Nanobody mutations against ferrous iron transport protein A

The binder covers a patch of strands, with neighbouring loops and helices, on ferrous iron transport protein A from Eubacteriales. All structures here are predicted, and all binding changes are computed from them rather than measured.

Target sequence: MQTSLFSLNQLAIGQKAQIVNVEALGPLMPRMLDLGAINGTPIEALHRSPTGDPTAYFIRGTVIALRQEDAQKIVIQSFLP

Starting nanobody: QVQLQESGGGLVQAGESLRLSCAASGGTSSILLMGWFRQAPGKEREFVASIFVSGGTTYAMDFVKGRFTISRDNSKNTLYLQMNSLKPEDTAVYYCAAARDSYRRGEIKDFDYWGQGTQVTVSS

In silico complex, binder last:
């Protein structure tokens, strides 16, 4: 099993990862879970505001924008073939 | 408060082009991100493309990449989707959507505002 865990804000534009957990989001956690951000859910970094924040992410067929302070609380891991 | 109105849909033959417009009004200075979604008969609504309002950085899904271009005219508060080389598979209702820049700690920004949709039909 891939054991390298990262924060979502470390995901480069154009790269994909899997959600591991969103427990550190606190009050945001229920909303992320409602979006389907559970262990194994794919997420992709699409593009970033020109000022560098926020970043648009593709998850479960929709797009959300997250600022770095929230994205850093989402644990992800690399996809393995 | 923010109101979105799509136009430019219609019936075209495969290989032709259409340009969709989305006029935005009402509090538009608070918009962070705009996008296009589409919904084909019997399918779920799917994301097509998005643009950050302030800088114009864009993204389009692979299934339309190279054929569709999202853009925005800042002076007219109008979002565009240029659709080239249309295929019957592109037949759908196209929706304009916008997300507010209501930034607070711990807030997820998703699309708060939606247009009513415009029909695009591509015949073979």
């Amino acid at each position: 099993m891939q054991t390298s865990l990262f924060s979502l804000n470390q995901l480069a534009i154009g790269q994909k990862a899997q959600i591991v957990n969103v427990e550190a989001l606190g009050p945001l956690m229920p909303r992320m879970l409602d979006l389907g951000a559970i262990n194994g859910t794919p997420i992709e970094a699409l593009h970033r505001s020109p000022t560098g924040d926020p970043t648009a992410y593709f998850i479960r067929g929709t797009v959300i924008a997250l600022r770095q302070e929230d994205a850093q609380k989402i644990v992800i891991q690399s996809f393995l073939p | 408060q923010v109101q979105l109105q799509e136009s430019g849909g219609g019936l075209v033959q495969a290989g032709e082009s259409l340009r969709l417009s989305c006029a935005a009004s009402g509090g538009t200075s608070s918009i962070l991100l705009m996008g296009w979604f589409r919904q084909a008969p019997g399918k779920e609504r799917e994301f097509v493309a998005s643009i950050f309002v302030s800088g114009g950085t864009t993204y389009a899904m692979d299934f339309v990449k190279g054929r569709f271009t999202i853009s925005r005219d800042n002076s007219k508060n109008t979002l565009y989707l240029q659709m080239n080389s249309l295929k019957p598979e592109d037949t759908a209702v196209y929706y304009c959507a916008a997300a507010r820049d209501s930034y607070r700690r711990g807030e997820i920004k998703d699309f708060d505002y939606w247009g009513q949709g415009t029909q695009v039909t591509v015949s073979s």

Numbering is sequential along each chain, not by an antibody scheme. The binder's CDR2 lies along target residues Leu46 to Ala56, its framework covers target Phe58 and Val63, and CDR3 reaches the helices.

The first candidate, Gly106Met in CDR3, severely compromises predicted affinity. Glycine's backbone hydrogen-bonds to target Asp70, whereas the variant cannot be placed reliably. A long nonpolar side chain may suit this acidic neighbourhood poorly.

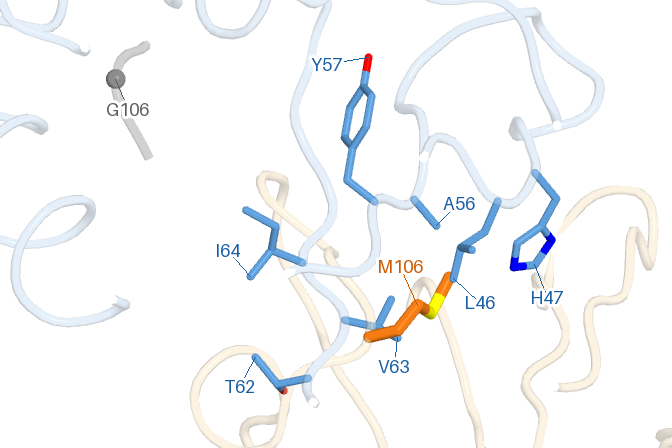
Gly106Met overlaid on the earlier pose, with the old side chain gray, the new one orange, and target residues including His47 and Val63 blue. Only one of the repeated predictions is pictured each time, with dashes for its possible hydrogen bonds; the text follows the consensus of the predictions, so the two can differ.

Modeling suggests that with Gly56Leu in CDR2 and Arg105Lys in CDR3, the binder loses much of its affinity. The original residues only graze target Pro50 and Glu69, respectively, and the variant's position is uncertain, so contacts do not explain the loss.

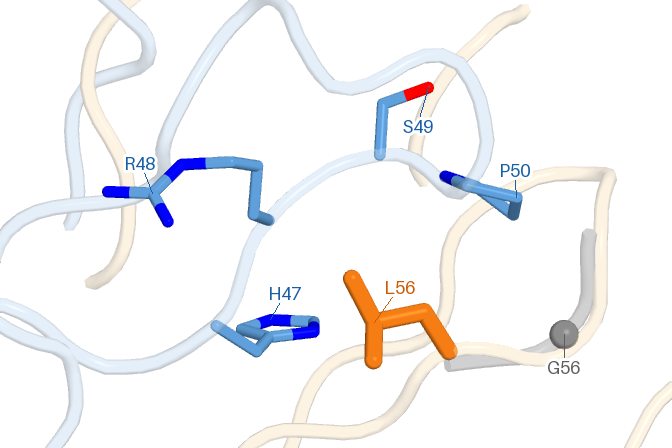
Gly56Leu overlaid on the earlier pose, beside target His47 to Pro50.

Thr58His in CDR2 with Phe111Leu in CDR3 makes a better predicted binder. Residue 58 still skims target His47. Leucine touches target Val63 more lightly than phenylalanine does, while binder Phe37 settles against target Thr62 and binder Thr57 loses one hydrogen bond to His47. The smaller residue may let the framework approach, but neither mutation is tested alone. Both enter the running best.

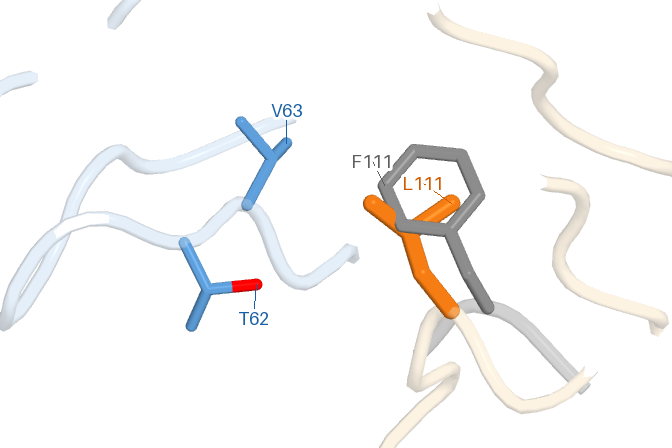
Phe111Leu beside target Thr62 and Val63.

The candidate with Ser54Ala in CDR2 and Ile108Val in CDR3 is predicted to bind about as strongly as the running best. Residue 54 still brushes target Pro50, and valine reaches the same target residues as isoleucine: Leu28, Arg31, Met32, Ile64 and Leu66. This largely hydrophobic patch appears to accept either branched side chain. Neither mutation is kept.

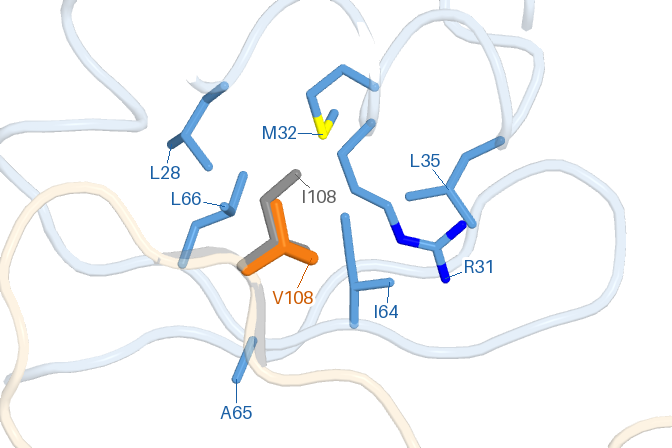
Ile108Val among target Leu28, Arg31, Met32, Ile64 and Leu66.

Ser50Glu in CDR2 leaves the running best far ahead in predicted binding. Serine hydrogen-bonds to target His47, and no dependable pose emerges with glutamate, which may be too long or too costly to bury there.

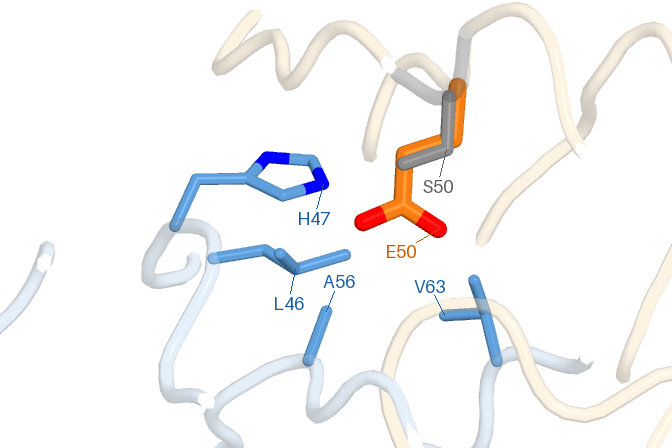
Ser50Glu overlaid on the earlier pose, near target His47, Ala56 and Val63.

Computed binding after Leu33His in CDR1 and Phe52Thr in CDR2 is much weaker. Leucine makes only glancing contact, but the phenylalanine ring rests against target His47 to Ser49 and Pro54 to Ala56. Losing that ring is a plausible cause, although the mutations come together and the new pose is unreliable.

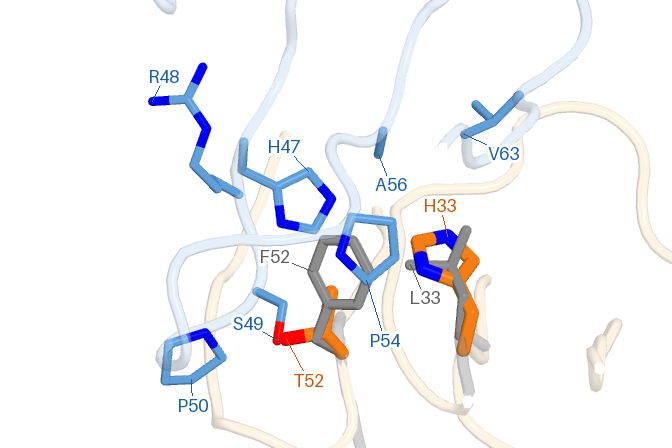
Phe52Thr and Leu33His overlaid on the earlier pose, near target His47, Pro54 and Val63.

Gly55Ala in CDR2 with Asp110Arg in CDR3 compromises predicted affinity. Alanine adds packing against target Pro50, while residue 110 trades its salt bridge with target Arg31 for contact with target Leu35. The charge reversal may cost more than the packing returns.

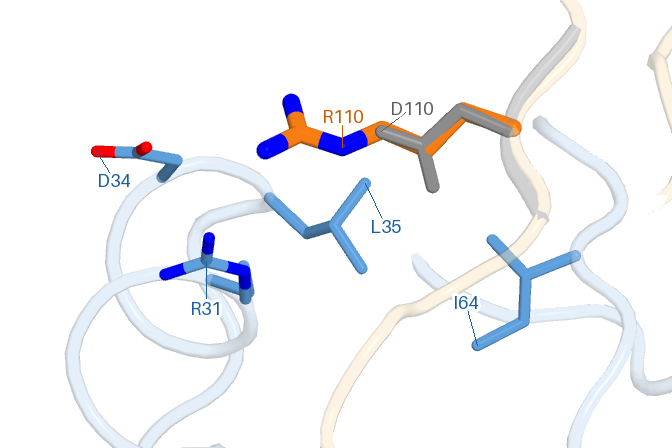
Asp110Arg near target Arg31, Asp34 and Leu35.

Modeling suggests that Phe52Tyr alone costs the binder a great deal of affinity. Tyrosine keeps most of the ring's contacts, swaps target Thr55 for Pro50, and hydrogen-bonds to the target backbone at Pro54 and Ala56. Those contacts do not explain the loss; perhaps accommodating the hydroxyl strains a close fit.

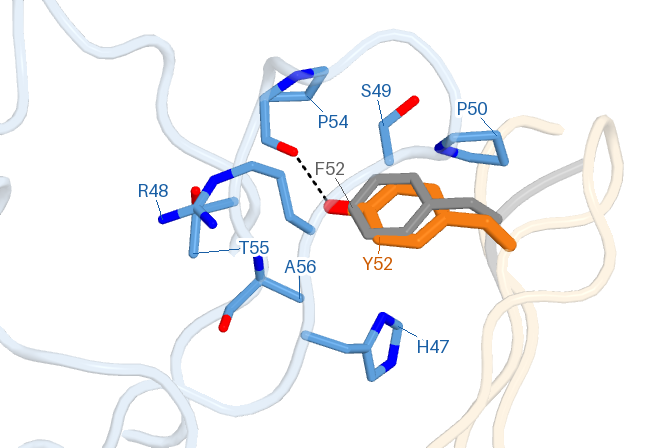
Phe52Tyr among target His47 to Pro50 and Pro54 to Ala56.

Relative to the running best, Gly55Phe with Thr57Tyr, both in CDR2, makes a far poorer predicted binder. Threonine hydrogen-bonds to target His47 and Arg48 and rests on target Pro50, which glycine grazes. The variant has no trustworthy placement, and two added rings may crowd this turn.

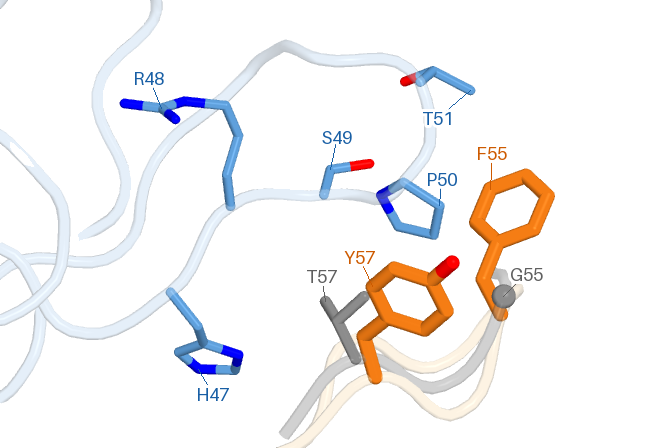
Thr57Tyr and Gly55Phe beside target His47 to Thr51.

The candidate with Leu32Trp in CDR1 and Gly55Asp is expected to engage the target much less strongly. Leucine lies against target Pro54, and glycine near target Pro50. Bulk or charge beside these prolines could be responsible, but the new geometry is uncertain.

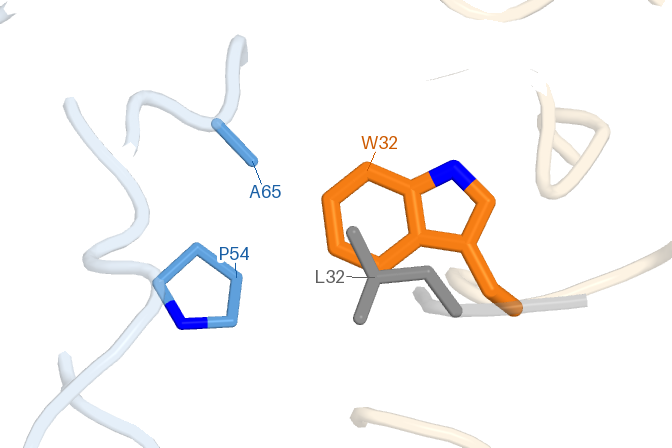
Leu32Trp near target Pro54 and Ala65.

With Gly106Ser, the running best is outperformed in predicted binding. Glycine by now only brushes target Leu28, Glu69 and Asp70, whereas serine hydrogen-bonds to Asp70. A small hydroxyl-bearing side chain seems well matched to that carboxylate, and the mutation is carried forward.

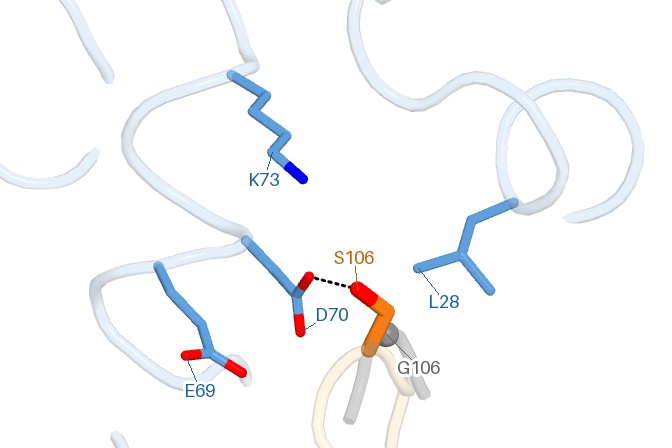
Gly106Ser near target Leu28, Glu69 and Asp70.

Modeled binding after Phe52Trp and Gly55Leu is far weaker. Tryptophan extends to target Pro50 and Ala65 and hydrogen-bonds to target His47 and Arg48, while leucine also meets Pro50. However, binder Thr57 loses its own bonds to His47 and Arg48, and binder Leu32 leaves target Pro54. The larger residues appear to gain contacts by displacing their neighbours.

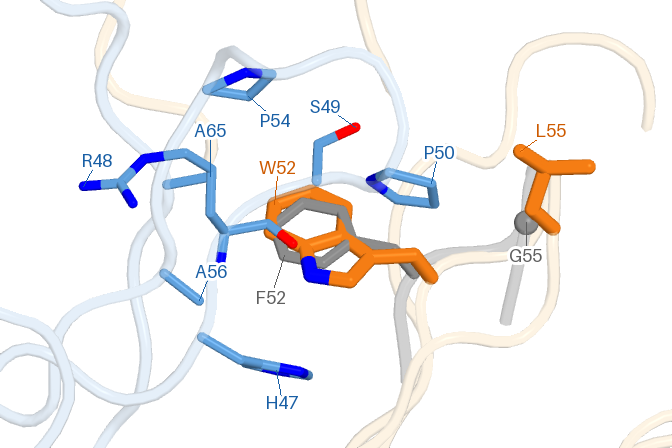
Phe52Trp and Gly55Leu near target His47, Arg48, Pro50 and Pro54.

Arg105His with Lys109Tyr, both in CDR3, leaves predicted affinity essentially unaltered. Tyrosine keeps the backbone pairing with target Ala65 and replaces a like-charge approach to target Arg67 with a hydrogen bond. Binder Ile108 gains a backbone bond to target Arg31, but residue 105 loses one to Arg67. These effects may cancel, and neither mutation is kept.

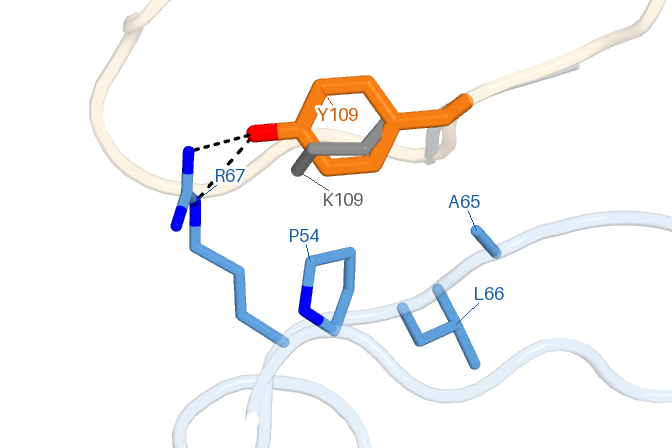
Lys109Tyr beside target Pro54, Ala65 and Arg67.

Modeling suggests that upon Phe52Tyr and Tyr59Leu in CDR2, affinity falls sharply. Leucine preserves contact with target Leu46 and His47. The new tyrosine again bonds to the target backbone, while binder Thr57 loses its bond to His47. Given its earlier result, Phe52Tyr could account for the loss.

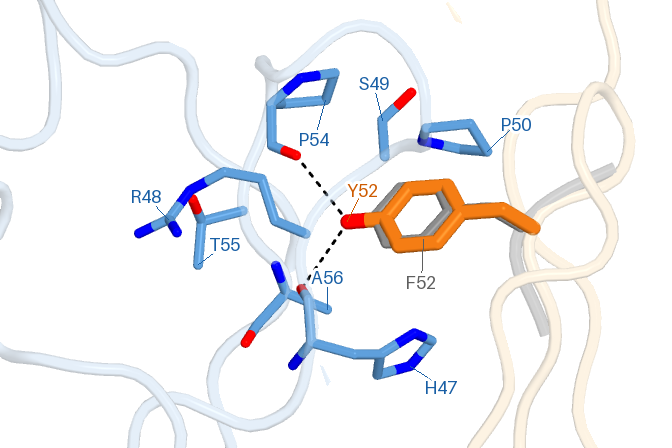
Phe52Tyr beside target His47, Pro54 and Ala56.

Arg104Ser in CDR3 makes a poorer predicted binder than the running best. Arginine's backbone hydrogen-bonds to target Arg67, while serine holds no lasting contact. The arginine side chain may therefore help indirectly, by shaping the loop.

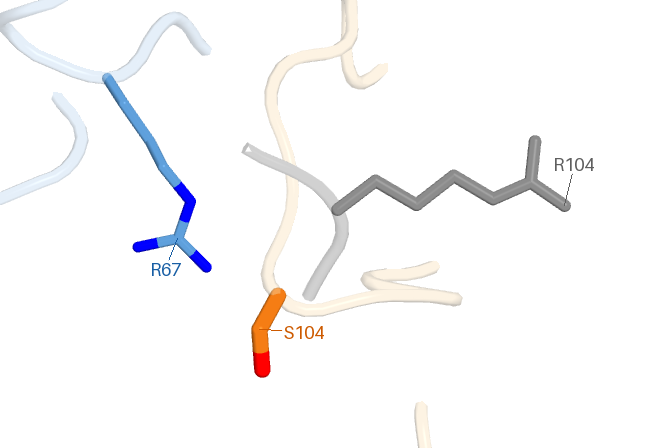
Arg104Ser with target Arg67.

The Gly55Pro and Ser106Val candidate engages the target far less strongly in the model. Proline, like glycine, hardly touches target Pro50. Valine meets target Leu28 but gives up the hydrogen bond to target Asp70, and binder Glu107 loses its backbone bond there too. These polar losses probably matter, though proline may also distort CDR2.

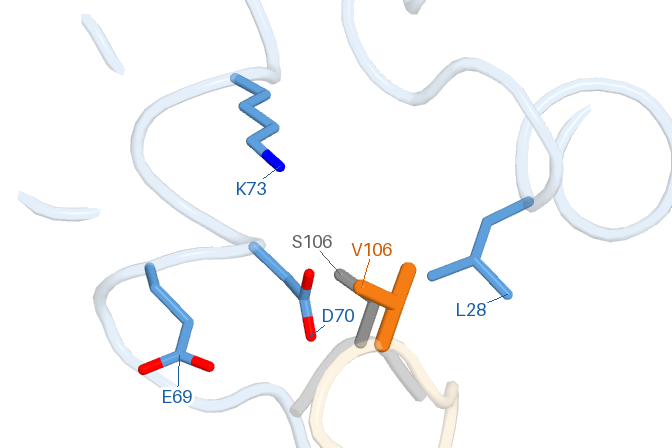
Ser106Val near target Leu28 and Asp70.

Against Tyr59Phe with Ser106Arg, the running best remains the better predicted binder. Phenylalanine still covers target Leu46 and His47. Arginine contacts target Leu28 and forms a salt bridge with target Asp70, but approaches the target's positive Lys73. Binder Glu107 also loses its Asp70 bond, and binder Leu111 its contact with target Val63, so the salt bridge seems insufficient compensation.

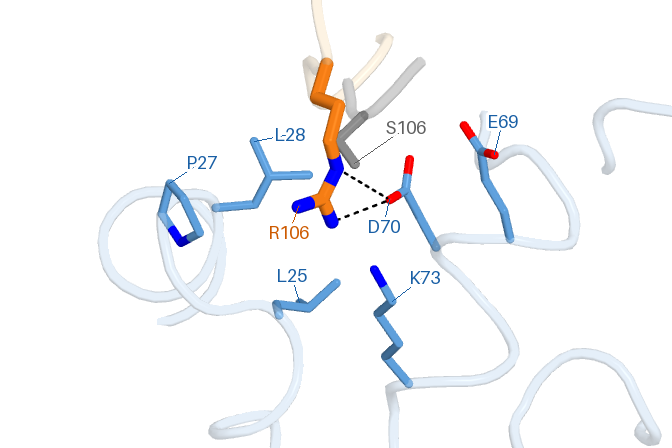
Ser106Arg near target Leu28, Asp70 and Lys73.

Predicted binding after Leu32Glu is much weaker. Both side chains lie against target Pro54, so the likely penalty is chemical: a carboxylate gives up water to sit on a nonpolar ring.

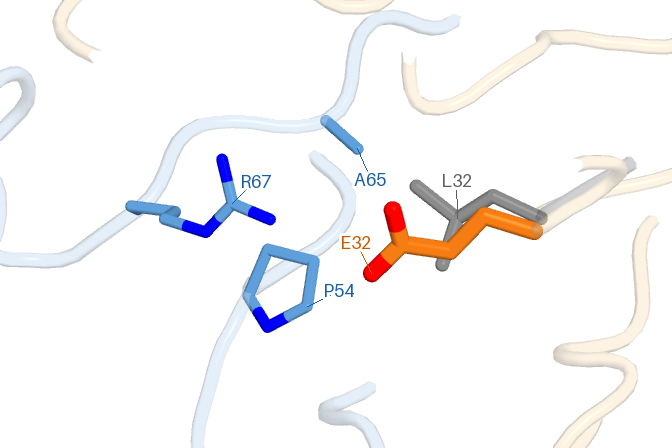
Leu32Glu near target Pro54, Ala65 and Arg67.

His58Pro with Lys109Met improves predicted affinity, and both are kept. Methionine retains the backbone pairing with target Ala65, extends its packing to target Pro54 and Leu66, and removes a positive charge beside target Arg67, which gains a salt bridge with binder Glu107. Residue 58 still only skims target His47, but binder Ser54 takes over the target Pro50 contact from binder Thr57, which also loses its bond to target Arg48. Charge relief and broader packing are plausible causes, though proline may contribute.

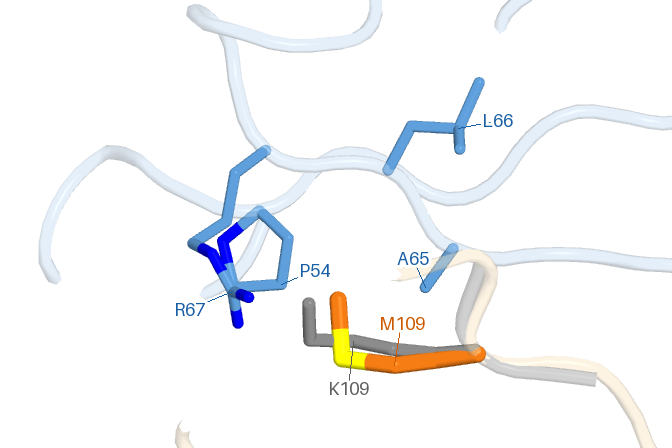
Lys109Met among target Pro54, Ala65, Leu66 and Arg67.

The best design overall carries Thr58Pro, Gly106Ser, Lys109Met and Phe111Leu. Its interface is modeled with confidence, and it is predicted to bind far better than the starting nanobody.

Final sequence: QVQLQESGGGLVQAGESLRLSCAASGGTSSILLMGWFRQAPGKEREFVASIFVSGGTPYAMDFVKGRFTISRDNSKNTLYLQMNSLKPEDTAVYYCAAARDSYRRSEIMDLDYWGQGTQVTVSS

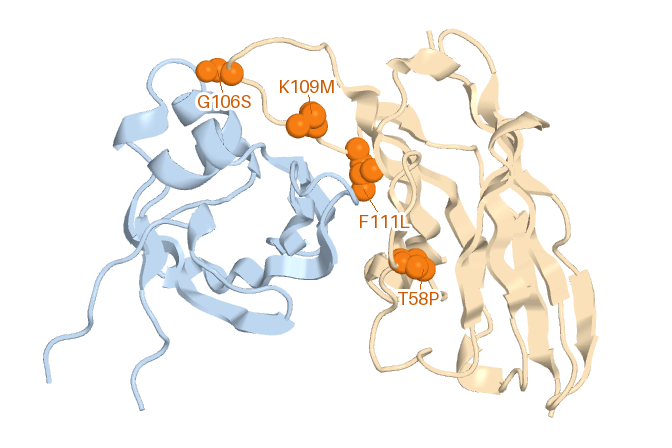
The whole final complex, with the target pale blue, the binder pale orange, and side chains that differ from the start as orange spheres.

Along the target stretch from Leu46 to Ala56, the predictions favor a binder with phenylalanine at 52, a small polar serine at 50 and nonpolar leucine at 32, with the backbone of residue 57 bonded to target His47. Binder Phe37, Phe47, Tyr59, Met61 and Leu111 cover the strands. In CDR3, they favor serine at 106 for target Asp70, a branched hydrophobic residue at 108, and arginine retained at 104. Evidence from paired mutations also supports methionine at 109 beside target Arg67 and aspartate at 110 opposite target Arg31.

The predictions disfavor glutamate at binder positions 32 and 50, replacements for Phe52, and the larger side chains tried at 106. Every candidate altering binder Gly55 also fares worse, though always alongside another mutation. Added contacts deserve caution when they displace the hydrogen bonds already made to target His47 and Asp70.